# Reshaping an antibody against a DUF424 protein from Micrarchaeota

The surface this antibody covered was mostly helical. One helix carried a cluster of glutamates, then an arginine and exposed leucine, while a second helix and neighboring loops added methionine, more leucine and accessible backbone. It belonged to a DUF424 domain-containing protein from Candidatus Micrarchaeota.

Target sequence: MLLMKIFKKKNEKIVAVCDAELIGKVLREGELVLNLEKYADFYNGEQADEESVERELLTATSINLVGDKATGIAKRMKLVRDSDIKRIQKVPHVQVYRI

The starting binder was an antibody Fv, a pair of heavy and light variable domains: VH: QVQLQQSGSELVRPGASVKLSCKASGYTATYDYSHWVKQRPGQGLEWIGTIVLNNRATYYDEKFKNKATLTVDTSSSTAFMQLSSLTSEDSAVYFCTRLMVDSRDRRLKMYWGQGTLVTVSA VL: QAVVTQESALTTSPGETVTLTCRSSTGADLSRYIVNWVQEKPDHFFTGLIGDANNRMPGVPARFSGSLIGHKAALTITGAQTEDESVYFCALQRVRSMVFGGGTKLTVL

Nothing was tested at the bench, so every structure and every effect on binding below is a model's prediction. Antibody residues are labelled heavy or light, and numbering runs sequentially along each chain instead of following an antibody scheme.

At the outset, the heavy chain gathered around target Leu58, Met77 and Leu79, while the light chain faced the target's charged stretch from Asp49 to Arg55. A script chose the changes, building each mutant on the best design so far.

## Heavy Tyr33 to His

In terms of predicted binding, heavy Tyr33 to His was a large step backward from the starting design. This CDR-H1 tyrosine had rested against target Leu58, and with histidine the antibody could no longer be placed reliably. A smaller, more polar ring probably made a poorer cover for the leucine.

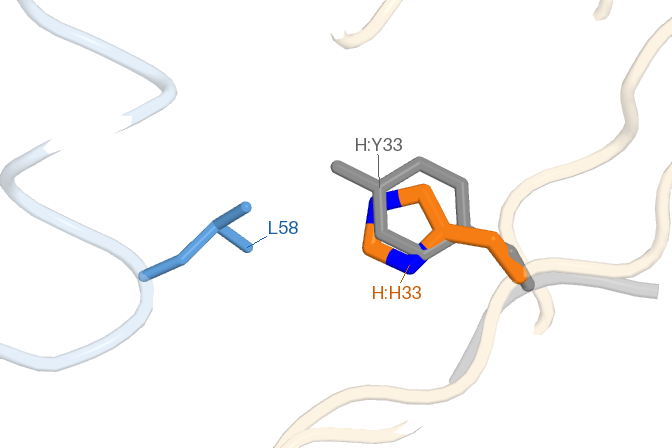
Heavy Tyr33 to His beside target Leu58, with the old side chain in gray, the new one in orange and the target in blue. Each close-up shows one of several predicted models, with close polar atoms joined by dashes; the discussion ignores those that don't recur across predictions.

## Light Arg96 to His

With light Arg96 to His, the computed affinity fell sharply. The arginine, in CDR-L3, had formed salt bridges with target Glu50 and Glu54, lain against Glu51 and hydrogen-bonded to it through its backbone, despite the like charge of target Arg76 nearby. The mutant had no dependable binding position. Histidine is shorter and mostly neutral, so it presumably could not bridge the glutamates.

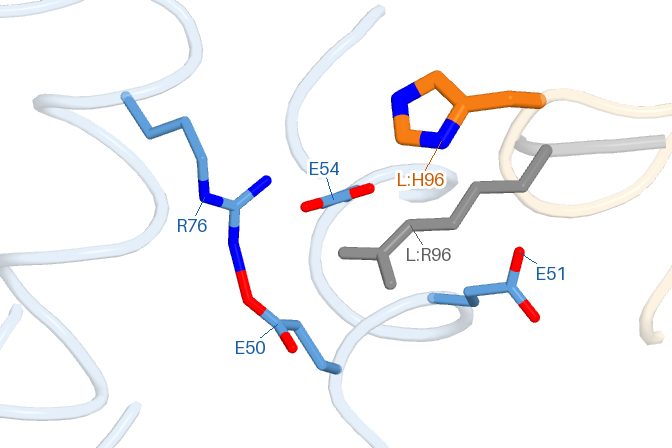
Light Arg96 to His, laid onto the earlier design's pose, with target Glu50, Glu51, Glu54 and Arg76.

## Light Ile34 to Pro, Asp52 to Ser and Val95 to Tyr

Predicted affinity after light Ile34 to Pro, Asp52 to Ser and Val95 to Tyr stood far below that of the best design so far. Light Ile34 in CDR-L1 had leaned on target Arg55, light Asp52 in CDR-L2 had paired with its charge, and light Val95 in CDR-L3 had sat against target Glu51 and Glu54. The new arrangement was uncertain. Lost charge, a backbone strained by proline or an oversized tyrosine could each have contributed.

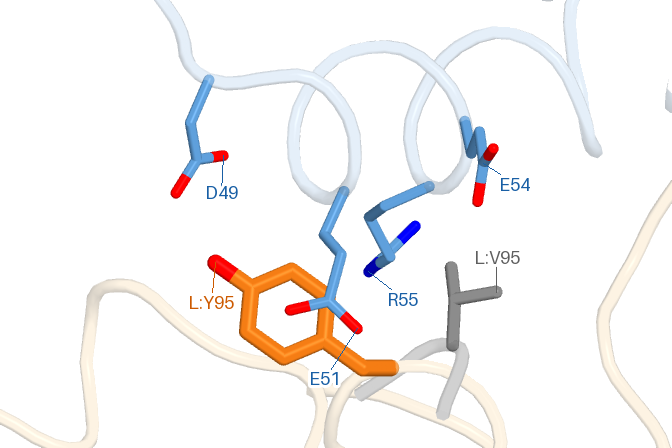
Light Val95 to Tyr, laid onto the earlier design's pose, with target Asp49, Glu51, Glu54 and Arg55.

## Heavy Tyr31 to Arg and Leu108 to Gln, light Arg96 to Lys

Together, heavy Tyr31 to Arg, heavy Leu108 to Gln and light Arg96 to Lys were a major setback for modelled binding. Heavy Tyr31 in CDR-H1 had covered target Leu58, Met77 and Leu79 and hydrogen-bonded to the Met77 backbone. Heavy Leu108 in CDR-H3 had only grazed target Arg55 and Thr59.

No trustworthy complex emerged. Arginine seemed a poor match for the oily patch, and lysine kept the charge at light 96 without arginine's broad hydrogen-bonding tip, but these effects could not be separated.

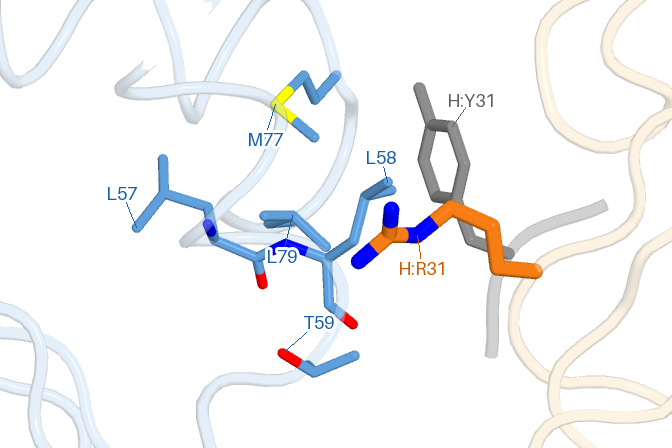
Heavy Tyr31 to Arg, laid onto the earlier design's pose, with target Leu57, Leu58, Thr59, Met77 and Leu79.

## Heavy Thr30 to Asp, Tyr31 to Gly and Asn55 to Arg

With heavy Thr30 to Asp, Tyr31 to Gly and Asn55 to Arg, expected affinity dropped steeply. Heavy Thr30 in CDR-H1 had brushed target Leu58, and heavy Asn55 in CDR-H2 had hydrogen-bonded to the backbone of target Arg76. The model could not settle on a placement. Glycine removed the ring from the hydrophobic patch, and the new arginine risked repulsion from target Arg76 and Lys78; either might have mattered.

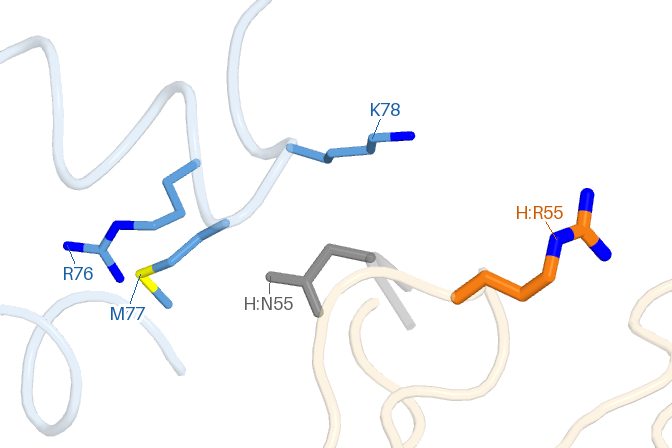
Heavy Asn55 to Arg, laid onto the earlier design's pose, with target Arg76, Met77 and Lys78.

## Heavy Tyr33 to Arg

Computed affinity after heavy Tyr33 to Arg lay far beneath that of the best design so far. As with histidine, the contact with target Leu58 gave way to an unresolved interface. Arginine has plenty of reach, which suggested that this position needed tyrosine's broad, uncharged face more than length.

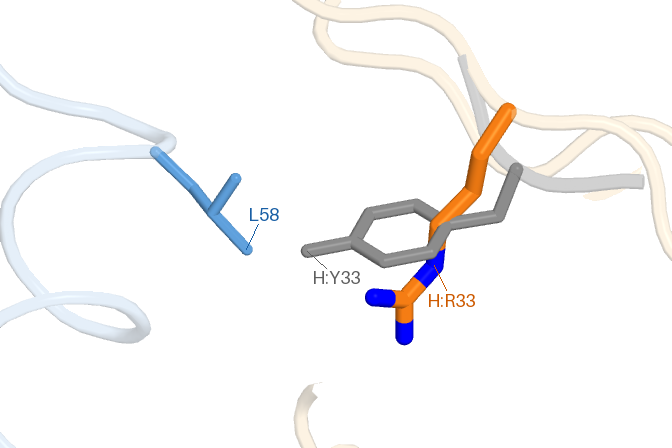
Heavy Tyr33 to Arg beside target Leu58.

## Heavy Val101 to Leu and Arg106 to His, light Ile34 to Leu

For predicted binding, heavy Val101 to Leu, heavy Arg106 to His and light Ile34 to Leu were a step backward. In CDR-H3, heavy Val101 had touched target Leu58, and heavy Arg106 had hydrogen-bonded to the backbone of target Ala60 and Ile99. Light Ile34 had supported target Arg55.

The mutant's position was again unclear. Histidine may have fallen short of the target backbone, and the leucines altered shape even while staying hydrophobic. The starting design remained the best so far.

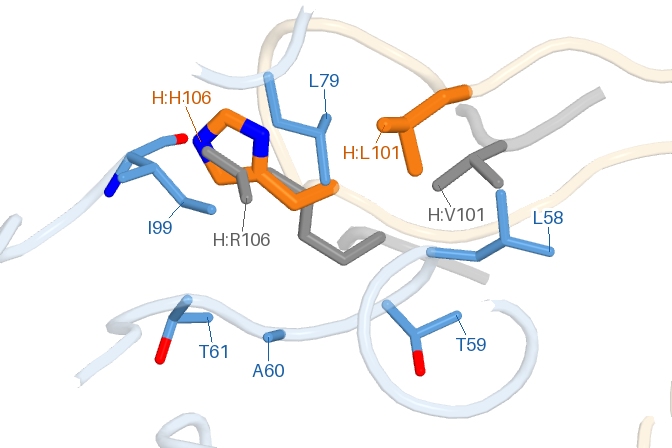
Heavy Arg106 to His and Val101 to Leu, laid onto the earlier design's pose, with target Leu58, Thr59, Ala60, Thr61, Leu79 and Ile99.

## Heavy Ser34 to Ala

With heavy Ser34 to Ala, the predicted affinity rose. Neither side chain at this CDR-H1 position made lasting contact with the target. The gains appeared elsewhere: neighboring heavy Tyr33 formed a hydrogen bond to target Glu54, and heavy Arg106 settled against target Thr61.

Removing the hydroxyl may have let the loops sit a little differently, though the contacts did not reveal how. The alanine was carried forward in the new best design so far.

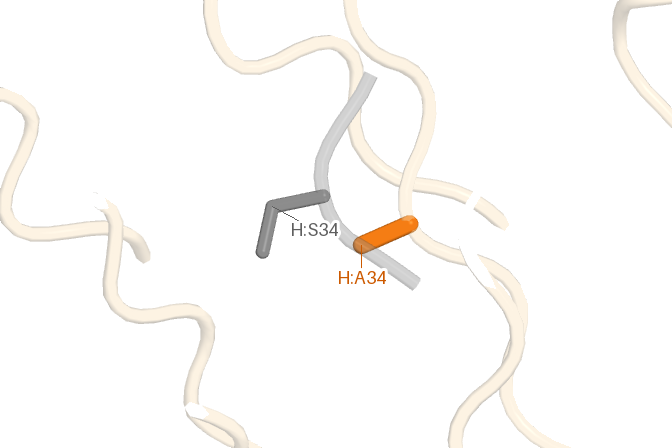
Heavy Ser34 to Ala, with no target residue close enough to be drawn.

## Heavy Tyr31 to Leu

Modelled affinity after heavy Tyr31 to Leu stood far below that of the best design so far. In that design, the tyrosine lay against target Leu58 and Met77 and kept its bond to the Met77 backbone. Leucine yielded no convincing complex. Being hydrophobic was apparently not enough, perhaps because a branched side chain could not replace a flat ring.

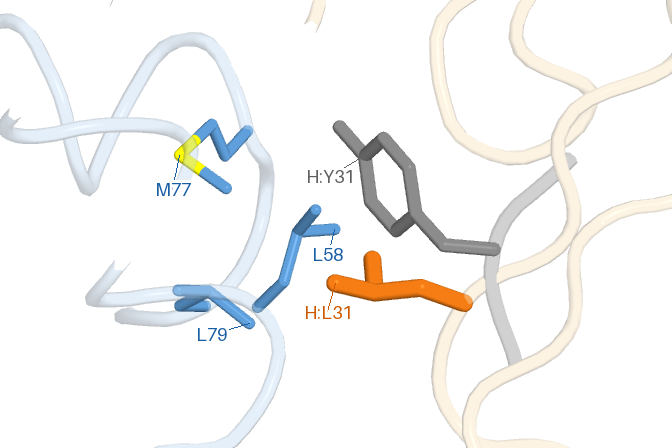
Heavy Tyr31 to Leu with target Leu58, Met77 and Leu79.

## Heavy Tyr31 to Phe, light Asp29 to Ser and Val95 to Pro

In terms of computed binding, heavy Tyr31 to Phe, light Asp29 to Ser and light Val95 to Pro were an improvement over the best design so far. Phenylalanine gave up the hydrogen bond to target Met77 but stayed against that residue and Leu58, and regained contact with Leu79. Light 29, in CDR-L1, had no steady target contact before or after.

Proline at light 95 stayed against target Glu51, Glu54 and Arg55. It lost valine's touch on Leu58 and, having no backbone NH, the hydrogen bond to Glu51. Elsewhere, heavy Leu108 came to rest on target Thr59.

A nonpolar ring may have suited the oily patch, and proline may have stiffened CDR-L3, but no change was tested alone. All three were carried forward.

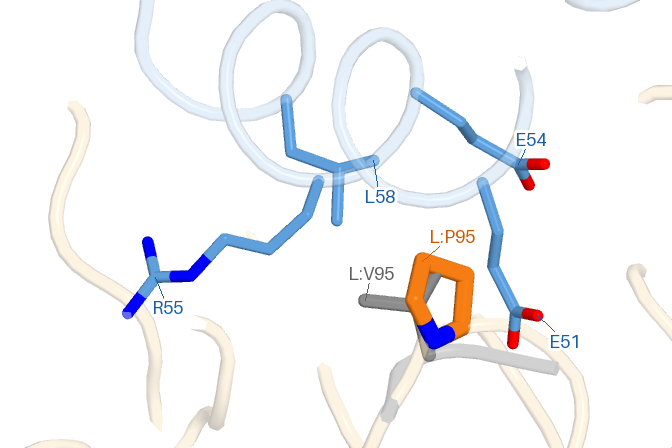
Light Val95 to Pro with target Glu51, Glu54, Arg55 and Leu58.

## Heavy Phe31 to Asp, light Arg94 to Leu and Arg96 to Met

With heavy Phe31 to Asp, light Arg94 to Leu and light Arg96 to Met, expected affinity fell a long way. Light Arg94 in CDR-L3 had formed a salt bridge with target Asp49, touched Glu51 and hydrogen-bonded to Ser52, while light Arg96 had held target Glu50 and Glu54. The mutant could not be docked with confidence. It offered charge to the hydrophobic patch and nonpolar groups to the acidic one, both plausible mismatches.

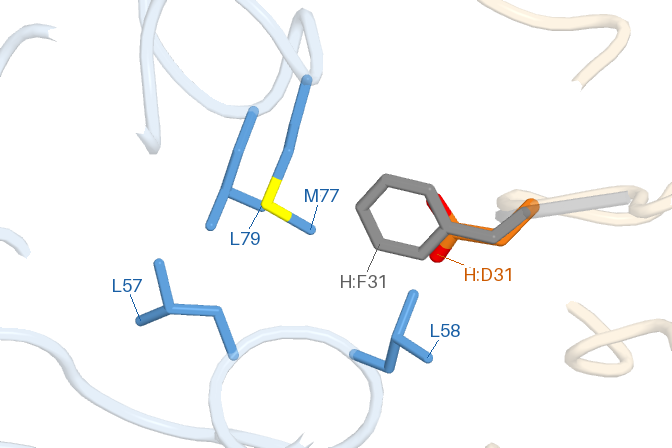
Heavy Phe31 to Asp, laid onto the earlier design's pose, with target Leu57, Leu58, Met77 and Leu79.

## Light Pro95 to Leu

Predicted affinity after light Pro95 to Leu was far lower than that of the best design so far. Leucine kept proline's contacts, reached target Leu58 and restored the backbone bond to target Glu51. However, heavy Asn55 lost touch with target Lys78, heavy Leu108 with target Thr59, and light Arg96 no longer lay snugly against target Glu50. Larger than either valine or proline, leucine may have nudged the whole antibody out of register.

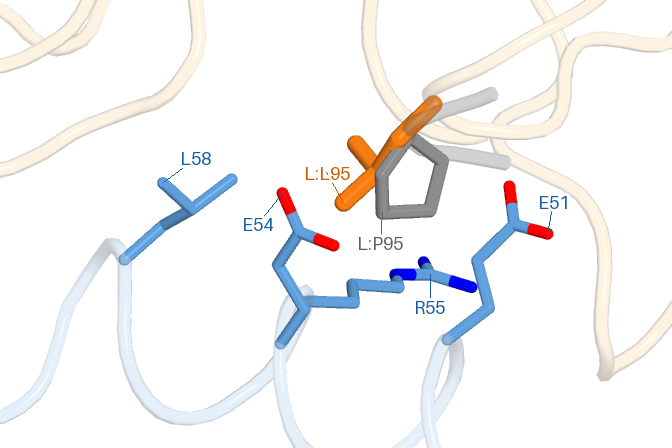
Light Pro95 to Leu with target Glu51, Glu54, Arg55 and Leu58.

## Heavy Phe31 to Val, light Ser31 to Gln and Ile34 to Gly

Heavy Phe31 to Val, light Ser31 to Gln and light Ile34 to Gly set modelled binding back substantially. Valine retained target Leu58 but no longer reached Met77 or Leu79. In CDR-L1, glutamine lost serine's faint contact with target Arg55, and glycine only skimmed the arginine that isoleucine had supported.

Light Tyr33 also lost its backbone hydrogen bond to target Arg55, while light Arg96 loosened against target Glu50 and came near the like charge of target Arg76. Thinner packing by both chains was a likely cause.

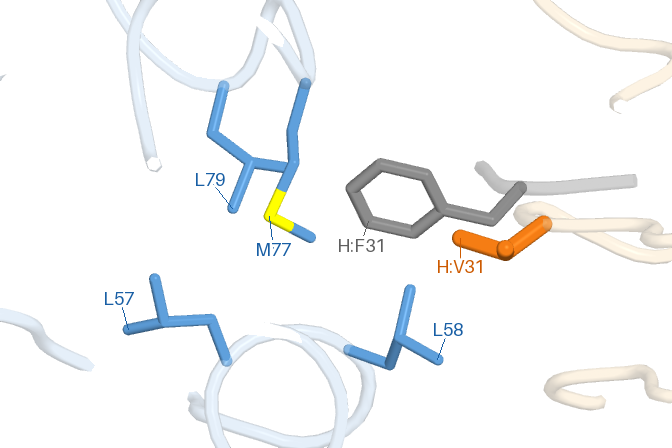
Heavy Phe31 to Val with target Leu57, Leu58, Met77 and Leu79.

## Heavy Phe31 to Leu, light Arg94 to Lys and Arg96 to Glu

With heavy Phe31 to Leu, light Arg94 to Lys and light Arg96 to Glu, computed affinity plunged, and no reliable placement remained. Leucine at heavy 31 had already fared poorly alone, and glutamate at light 96 would be expected to repel target Glu50 and Glu54. Whether lysine could have kept the bridge to target Asp49 stayed unknown.

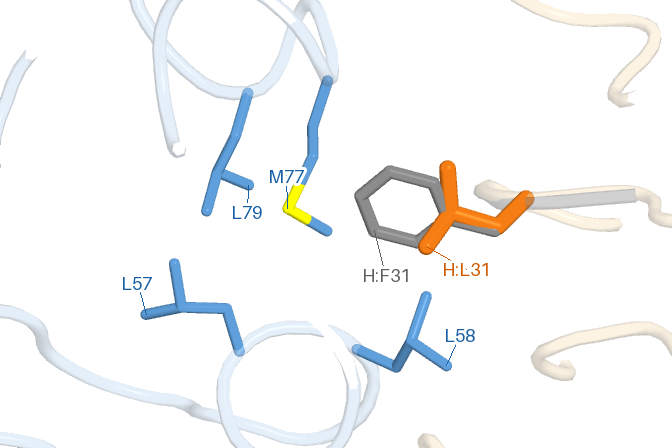
Heavy Phe31 to Leu, laid onto the earlier design's pose, with target Leu57, Leu58, Met77 and Leu79.

## Heavy Tyr33 to Lys and Leu108 to Ser, light Arg96 to His

Expected affinity after heavy Tyr33 to Lys, heavy Leu108 to Ser and light Arg96 to His stood far below that of the best design so far. The changes removed the tyrosine spanning target Glu54 and Leu58, the leucine against target Thr59 and the arginine among the target's glutamates. The resulting complex was ill defined. Histidine at light 96 had been costly alone, so the other changes could not be judged.

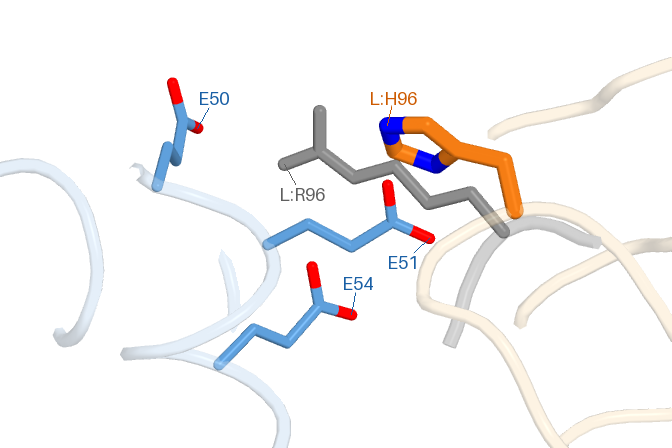
Light Arg96 to His, laid onto the earlier design's pose, with target Glu50, Glu51 and Glu54.

## Heavy Val101 to Tyr

For predicted binding, heavy Val101 to Tyr was a large step backward. Valine had nestled against target Leu58, whereas tyrosine met Thr59 instead. Heavy Phe31 lost target Leu79, heavy Asn55 lost target Lys78, and heavy Arg106 lost its bond to the backbone of target Ala60. The ring was probably too bulky for the space and displaced the surrounding loops.

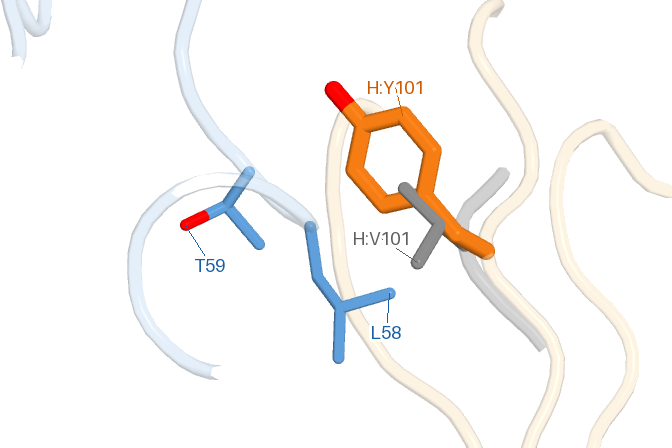
Heavy Val101 to Tyr with target Leu58 and Thr59.

## Heavy Phe31 to Trp

With heavy Phe31 to Trp, modelled affinity fell sharply. Tryptophan touched target Leu58, Met77 and Leu79 just as phenylalanine had, so the contacts did not explain the loss. Its larger ring system may simply have fitted less comfortably.

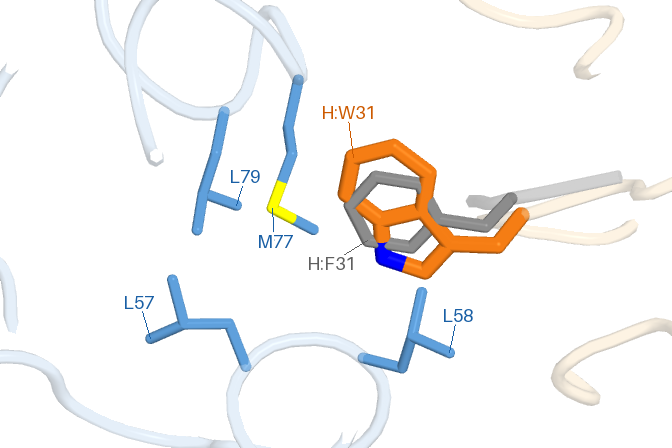
Heavy Phe31 to Trp with target Leu57, Leu58, Met77 and Leu79.

## What this target wants from a binder

The best design overall combined heavy Tyr31 to Phe and Ser34 to Ala with light Asp29 to Ser and Val95 to Pro. Its predicted binding was far better than that of the start, with a confidently modelled interface.

Final sequence: VH: QVQLQQSGSELVRPGASVKLSCKASGYTATFDYAHWVKQRPGQGLEWIGTIVLNNRATYYDEKFKNKATLTVDTSSSTAFMQLSSLTSEDSAVYFCTRLMVDSRDRRLKMYWGQGTLVTVSA VL: QAVVTQESALTTSPGETVTLTCRSSTGASLSRYIVNWVQEKPDHFFTGLIGDANNRMPGVPARFSGSLIGHKAALTITGAQTEDESVYFCALQRPRSMVFGGGTKLTVL

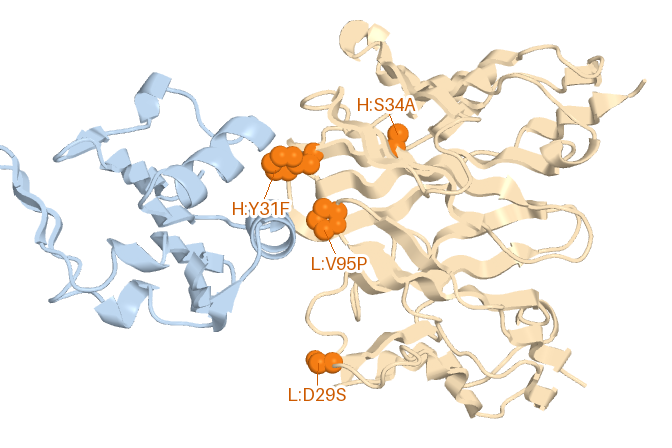
The whole final complex, with the target in pale blue, the binder in pale orange and side chains that differ from the start as orange spheres.

Over target Leu58, Met77 and Leu79, the predictions favored a six-membered aromatic ring at heavy 31, tyrosine at heavy 33 and compact valine at heavy 101. Alanine at heavy 34 helped indirectly. Around that core, the best design kept heavy Asn55 and Arg106 bonded to the target backbone and heavy Leu108 against target Thr59, though none was varied alone.

Along the acidic stretch, the predictions favored arginine at light 96 facing target Glu50 and Glu54, beside a small proline or valine at light 95. Light Arg94 paired with target Asp49, and light Tyr33, Ile34 and Asp52 held target Arg55, although their individual worth was not isolated.

The predictions argued against leucine or tryptophan at heavy 31, histidine or arginine at heavy 33, histidine at light 96, and extra bulk at heavy 101 or light 95, where a new local contact came at the expense of others across the interface.